An isoleucine on one strand of the target, a cytidyltransferase-like domain-containing protein, offered a hydrophobic foothold right beside a charged aspartate. A helical minibinder of 91 residues was modelled against this surface. All structures and outcomes described here came from computation, and none was measured.

Target sequence: MKLMKKKANESVIGYAYVCADLLHAGHLDHLEFCKKFCDKLIVGVLTDNAVMEKKPRPIFGFEERLRLVQALKCVDIAVPQETYSPLNNAPVMADILFESADHGEGALEEAKRVMRDIGKKVIVDIFRPRHNRRPSSTAIKTKIKKEWQK

Starting binder sequence: MTEKERELYRAVEAAARELEGIAETSGNKQARDLADILKDQGEGLVESGSVAALRFLKKAARSALAPYPSLKEPLERLQEKLARVVEVAAR

Predicted structure:
């Protein structure tokens, strides 16, 4: 089912967000999914402080993570996201906020409410479990630690 | 249209022309994408007068173009124009 464009001659702008520490194919799969639903994809790359609201400090600094995300073909513009929540960025410029199905129910409902109240949409990536054994950044870090113990 | 709105329209148009020039001269993908976004969104940004949206655009432009040393001078000109846009909108 195709999303309706807001005006006949205007691009649909989507907003997705990532930490992108230890960038891997799972990040790419999600962003390629998001790009299918918009003409321009803006990606918020969490700053170190934004990540640390919920997770340990990333291995790669923000500037490296931003540069890597900007290099992806499906990403039109990468921008800083200074909070863990996308809601200081996405409502400002985007028509569609992309969320992941593994986010907490309360945060997802808040995102849906905020965007709906300004006439905009949320699309949830339900891409679990399309890829067997895709690593997470945490799983990669754990595997490296085990290997170096030998 | 109010005097502020006319001034904001002209400021946004100047920033859009600068950004279009960067995109055309450099072939830079991020500049092209930013120029397209501003072209598509410019009228709505003037109508809303959203200072938050204009500040976001200024930040996005620096974030996207700062990594390219060859764009340093045009980026600073663009940033001056976007700073003017934010100033007018915030009045």
């Amino acid at each position: 089912m195709k999303l309706m464009k807001k005006k006949a001659n205007e691009s649909v702008i989507g907003y997705a967000y990532v930490c992108a520490d230890l960038l891997h194919a799972g990040h790419l799969d999600h962003l390629e999914f998001c790009k299918k639903f918009c003409d321009k994809l803006i990606v918020g790359v969490l700053t170190d402080n934004a990540v640390m609201e919920k997770k340990p400090r990333p291995i790669f600094g923000f500037e490296e993570r931003l540069r890597l995300v900007q290099a992806l073909k499906c990403v039109d513009i990468a921008v800083p996201q200074e909070t863990y929540s996308p809601l200081n960025n996405a409502p400002v410029m985007a028509d569609i906020l992309f969320e992941s199905a593994d986010h907490g129910e309360g945060a997802l409902e808040e995102a849906k409410r905020v965007m709906r109240d300004i006439g905009k949409k949320v699309i949830v990536d339900i891409f679990r479990p399309r890829h067997n054994r895709r690593p997470s950044s945490t799983a990669i870090k754990t595997k490296i630690k085990k290997e170096w113990q030998k | 249209m109010t005097e502020k709105e006319r001034e904001l329209y002209r400021a946004v148009e100047a920033a859009a022309r600068e950004l279009e020039g960067i995109a055309e001269t450099s072939g830079n993908k991020q500049a092209r994408d930013l120029a397209d976004i501003l072209k598509d969104q410019g009228e709505g940004l003037v109508e809303s007068g959203s200072v938050a949206a204009l500040r976001f655009l200024k930040k996005a432009a620096r974030s996207a173009l700062a990594p390219y040393p060859s764009l340093k001078e045009p980026l600073e000109r663009l940033q001056e124009k976007l700073a003017r846009v934010v100033e007018v909108a915030a009045r």

That isoleucine, Ile77, was surrounded by Gln30, Asp33 and Leu34 from the binder's second helix and Ala64 from its third. Nearby, binder Asp33 and Asp36 formed salt bridges with target Lys40, while binder Phe56 lay against target Val79, Asn89, Val92 and Met93. Each design below made one substitution in the working design, meaning the best binder up to that point, and was compared with it.

## Design 1: D40L

D40L, in the second helix, was superior by the score. Binder Asp40 had hydrogen-bonded to the backbone and side chain of target Ser11, whereas leucine rested against target Met4, Lys6, Glu10 and Ile13. The binder also shifted, bringing its first helix against target Met1 and Leu3 and loosening some contacts elsewhere. The gain may therefore have reflected the new pose as much as the added nonpolar surface. This became the working design.

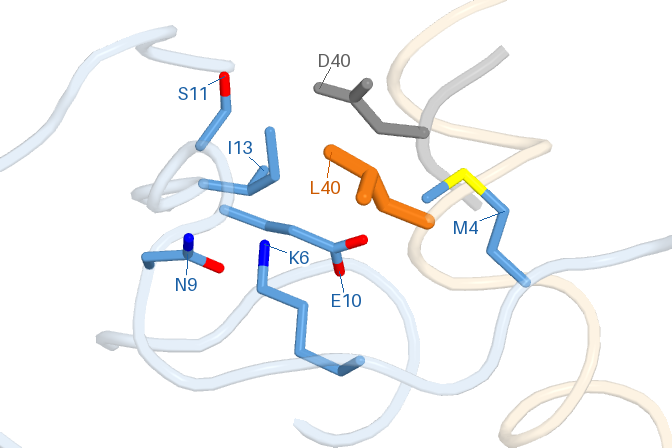
D40L, with the old side chain in gray, the new one in orange, and target Met4, Lys6, Asn9, Glu10, Ser11 and Ile13 in blue. Dashes in these pictures mark polar contacts in a single prediction; some don't hold up in repeat predictions, and the text doesn't count them.

## Design 2: L38Y

The L38Y substitution proved far inferior by the score. Leu38, in the binder's second helix, had only grazed target Leu3, and with tyrosine the binder could not be placed reliably. The larger, more polar ring may have disturbed the binder's own packing. Leucine was kept.

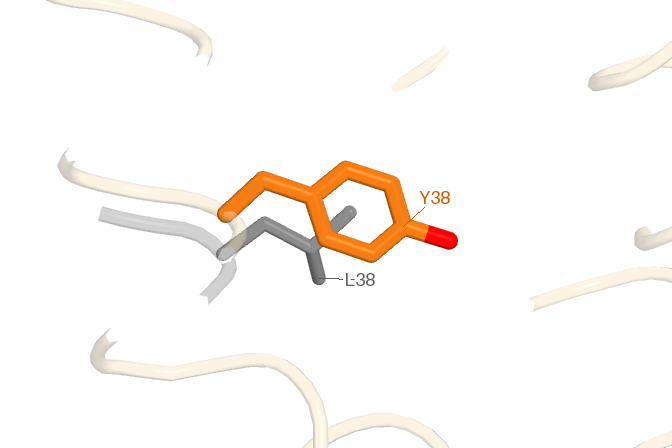
L38Y, with no target residue near enough to be drawn.

## Design 3: L45V

With L45V, the score was essentially unchanged. Leu45, in the binder's second helix, had leaned on target Val92 and Met93, while the shorter valine just reached Val92. Full contact here appeared dispensable, but trimming it offered no advantage, so the working design stayed as it was.

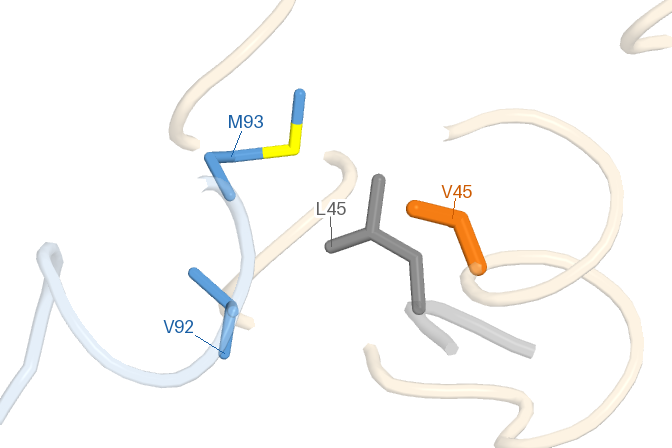
L45V beside target Val92 and Met93.

## Design 4: A60V

A60V, in the third helix, gave a far inferior design by the score. Both alanine and valine contacted target Val79, but other contacts rearranged: binder Leu40 lost target Lys6 and binder Leu45 lost target Met93, while new ones formed with target Lys2 and Lys120. A branched side chain may have been too bulky for the helix to sit as before. Alanine stayed.

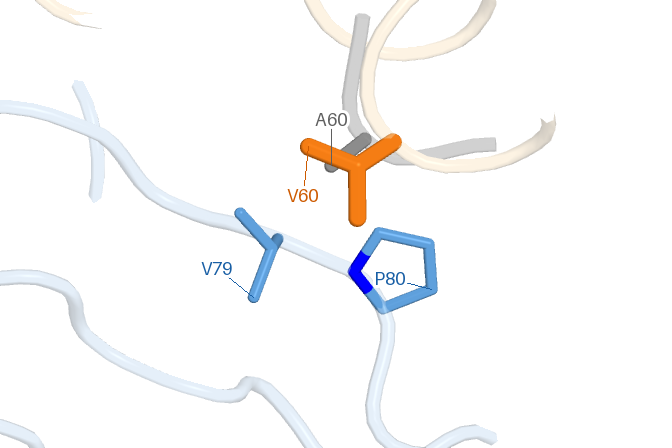
A60V beside target Val79 and Pro80.

## Design 5: D36A

By the score, D36A was far inferior. Asp36, in the binder's second helix, had lain against target Lys40 and formed a salt bridge with it. Alanine cannot pair with a charge, and the variant yielded no dependable model of the complex. This suggested that the salt bridge helped position the binder, and aspartate was retained.

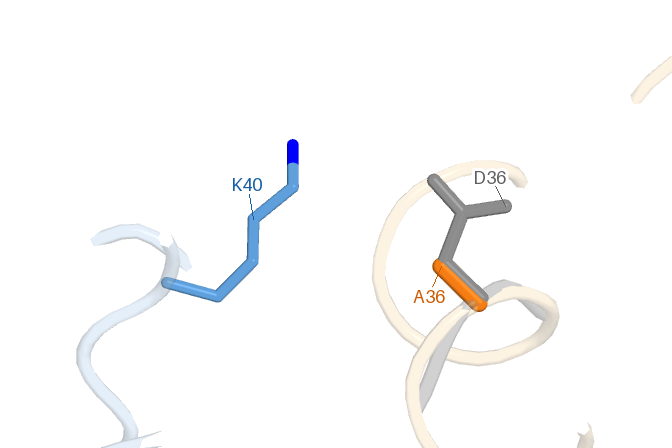
D36A beside target Lys40.

## Design 6: Q41R

Q41R, in the second helix, came out superior by the score. Binder Gln41 had touched target Met93 and hydrogen-bonded to target Asp95. Arginine kept the Met93 contact, added target Ile13 and formed a salt bridge with Asp95. Its long aliphatic stem and charged tip plausibly suited a hydrophobic patch edged by an acid.

Elsewhere, binder Lys59 met target Pro80 and binder Ser63 bonded to the backbone of target Ala78, while contacts with target Leu3, Met4 and Glu10 dropped away. The working design now carried D40L and Q41R.

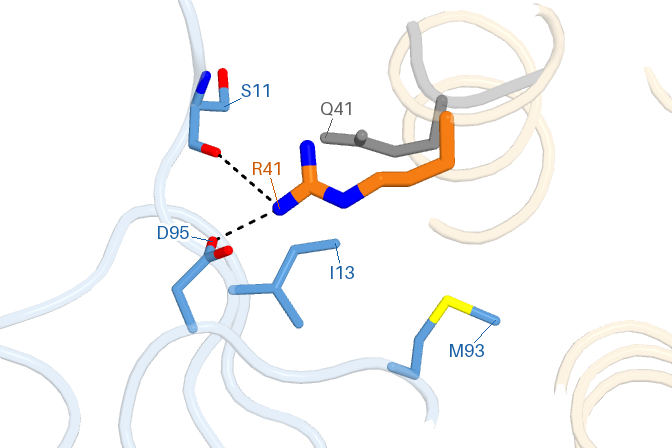
Q41R, with the old binder overlaid on the new pose, near target Ser11, Ile13, Met93 and Asp95.

## Design 7: A60V

Made with Arg41 in the binder, A60V was again far inferior by the score. Binder Ala60 had lightly brushed target Ile77 and Val79. Valine pressed more fully on Val79, but binder Gln30 and Ala64 lost target Ile77, and binder Lys59 lost target Pro80. Together, the two attempts suggested that extra bulk here pried neighbouring contacts apart. The substitution was dropped.

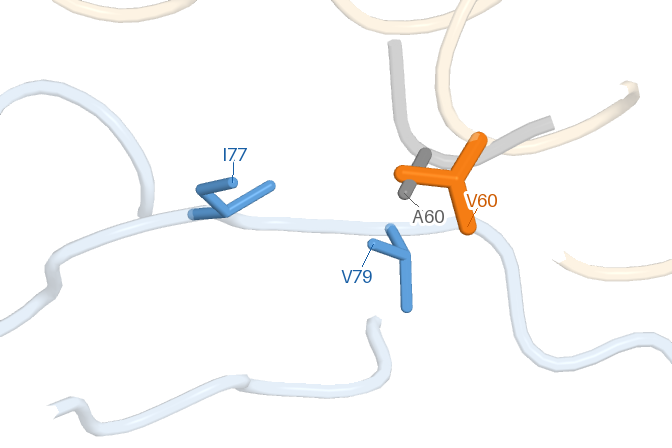
A60V beside target Ile77 and Val79.

## Design 8: S63T

S63T left the binder far inferior by the score. Ser63, in its third helix, had hydrogen-bonded to the backbone of target Ala78 and touched target Pro80. Threonine kept Pro80 and reached target Leu66, but lacked the hydrogen bond. Although threonine also has a hydroxyl, its extra methyl group may have prevented the required orientation. Serine remained.

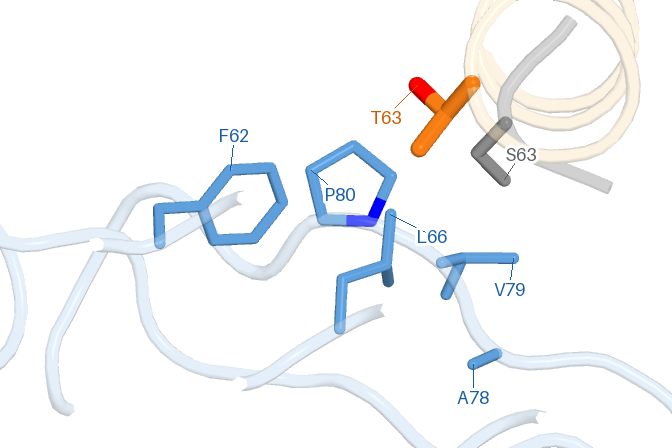
S63T among target Phe62, Leu66, Ala78, Val79 and Pro80.

## Design 9: Q30A

The Q30A design ranked far inferior by the score and was set aside. Gln30, in the binder's second helix, had stretched across target Gln70 and Ile77, both of which alanine scarcely reached. The likely cost was reduced coverage of this hydrophobic spot, since even a polar side chain can bury surface with its methylene groups.

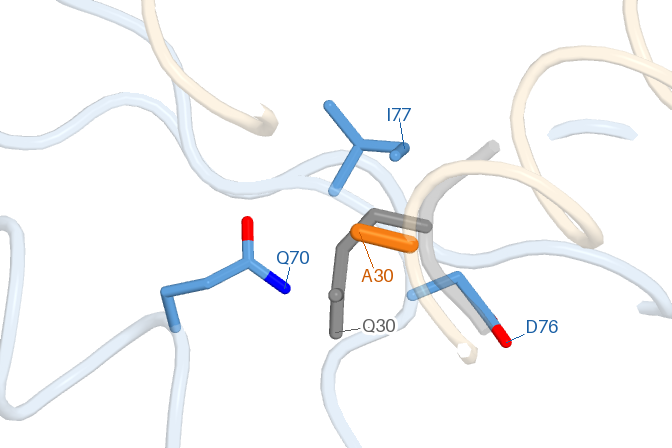
Q30A near target Gln70, Asp76 and Ile77.

## Design 10: E13F

E13F, in the first helix, was inferior by the score. Binder Glu13 had made marginal contact with target Met1, and phenylalanine found no consistent partner on the target. The substitution probably exchanged a well-solvated charge for an exposed hydrophobic ring, and it was not carried forward.

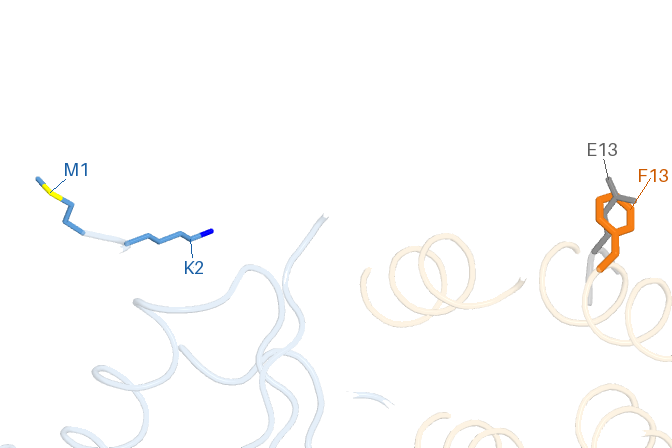
E13F near target Met1 and Lys2.

## Design 11: L71F

In the fourth helix, L71F was far inferior by the score. Neither side chain engaged the target consistently, yet binder Gln30 and Ala64 both lost contact with target Ile77. The larger ring may have altered how the binder's helices fitted together, affecting the interface indirectly. The working design kept leucine.

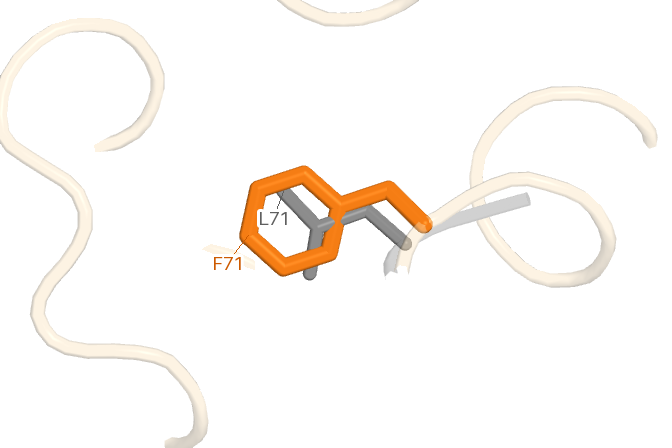
L71F, with no target residue close enough to appear.

## Design 12: R17W

R17W produced a design that was inferior by the score. Neither arginine nor tryptophan at this position in the binder's first helix made lasting contact with the target, so the contacts did not explain the result. Arginine stayed.

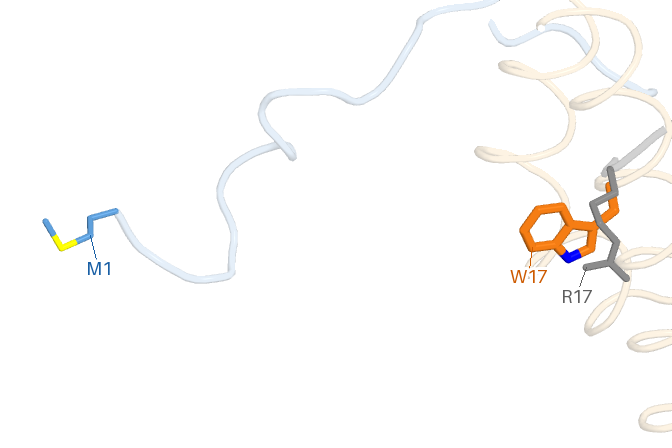
R17W near target Met1.

## Design 13: I37V

I37V, in the second helix, turned out far inferior by the score. Binder Ile37 had nestled against target Ile13 and Ile42. Valine, one carbon smaller, kept Ile13 but met target Lys40 and Ile77 in place of Ile42, while binder Gln30 and Ala64 came away from Ile77. Isoleucine's extra reach seemed to help seat the helix on the target's strands, and it was retained.

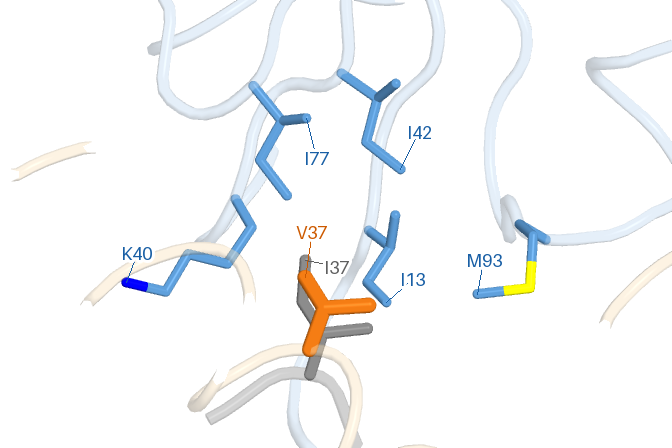
I37V among target Ile13, Lys40, Ile42, Ile77 and Met93.

## Design 14: L40D

L40D, which reversed the first substitution, was superior by the score. By this stage binder Leu40 touched only target Ser11, having lost its earlier hydrophobic partners. Aspartate restored the hydrogen bonds to that serine's backbone and side chain.

Leucine had been favored alongside binder Gln41, and aspartate alongside Arg41, so the preference probably depended on the neighbouring residue and the accompanying pose. A position can thus be worth revisiting after its surroundings change. The working design took Asp40 and kept Arg41.

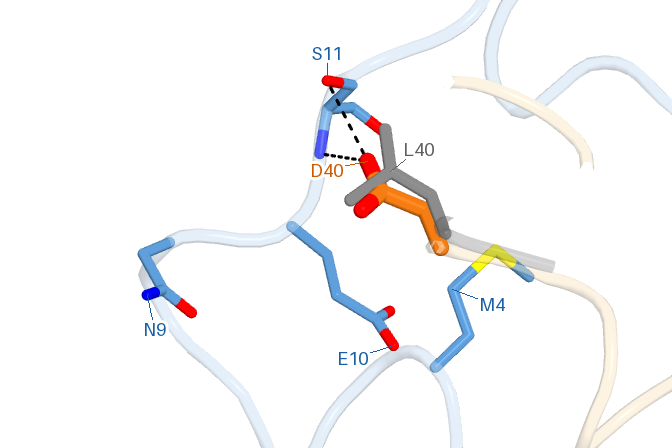
L40D near target Met4, Asn9, Glu10 and Ser11.

## Design 15: A64S

A64S was about level with the working design by the score. Ala64, in the binder's third helix, had contacted target Ile77, whereas the serine variant hydrogen-bonded through its backbone to target Gln70. Other binder residues gained contacts with target Met4, Glu10 and Val79. The gains and the loss may have offset each other, and alanine was kept.

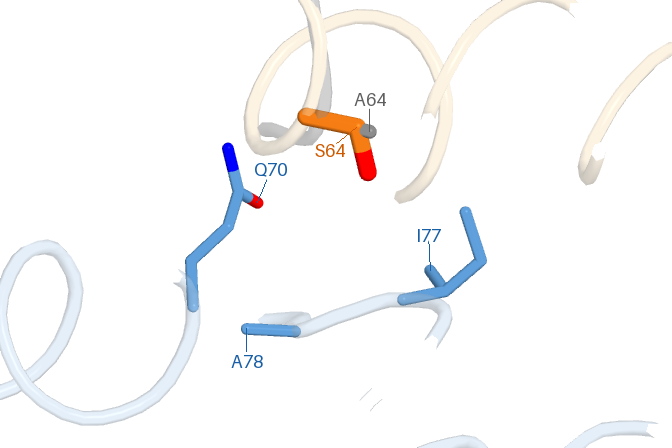
A64S beside target Gln70, Ile77 and Ala78.

## The final design and the target's preferences

Design 14 was the best overall, and far superior to the start by the score. Because binder position 40 had returned to aspartate, Q41R was its only difference from the starting sequence. Its interface was predicted with confidence.

Final binder sequence: MTEKERELYRAVEAAARELEGIAETSGNKQARDLADILKDRGEGLVESGSVAALRFLKKAARSALAPYPSLKEPLERLQEKLARVVEVAAR

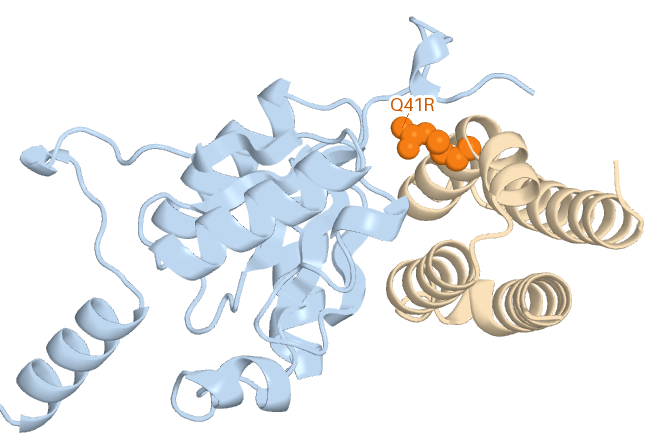
The whole final complex, with the target in pale blue, the binder in pale orange and the side chain changed by Q41R as orange spheres.

The predictions favored an interface carried by the binder's second and third helices. Binder Gln30, Asp33, Leu34 and Ala64 covered target Ile77, and isoleucine was preferred to valine at binder position 37, beside target Ile13. Binder Phe56, which was never varied, spread its ring over a largely hydrophobic patch that included target Tyr15, Ile42, Val79, Val92 and Met93.

Around these contacts, the predictions favored matched polar groups: binder Asp36 against target Lys40, binder Arg41 against target Asp95, and binder Ser63 against the backbone of target Ala78. With that arginine present, they preferred aspartate at binder position 40, bonded to target Ser11. Binder Lys29 and Lys59, also unvaried, paired with target Asp76 and Glu82, respectively.

The predictions disfavored adding a branch at binder positions 60 and 63, shortening the side chains at 30, 36 and 37, and introducing the aromatic rings tried at 13, 17, 38 and 71, where the binder had little or no contact with the target.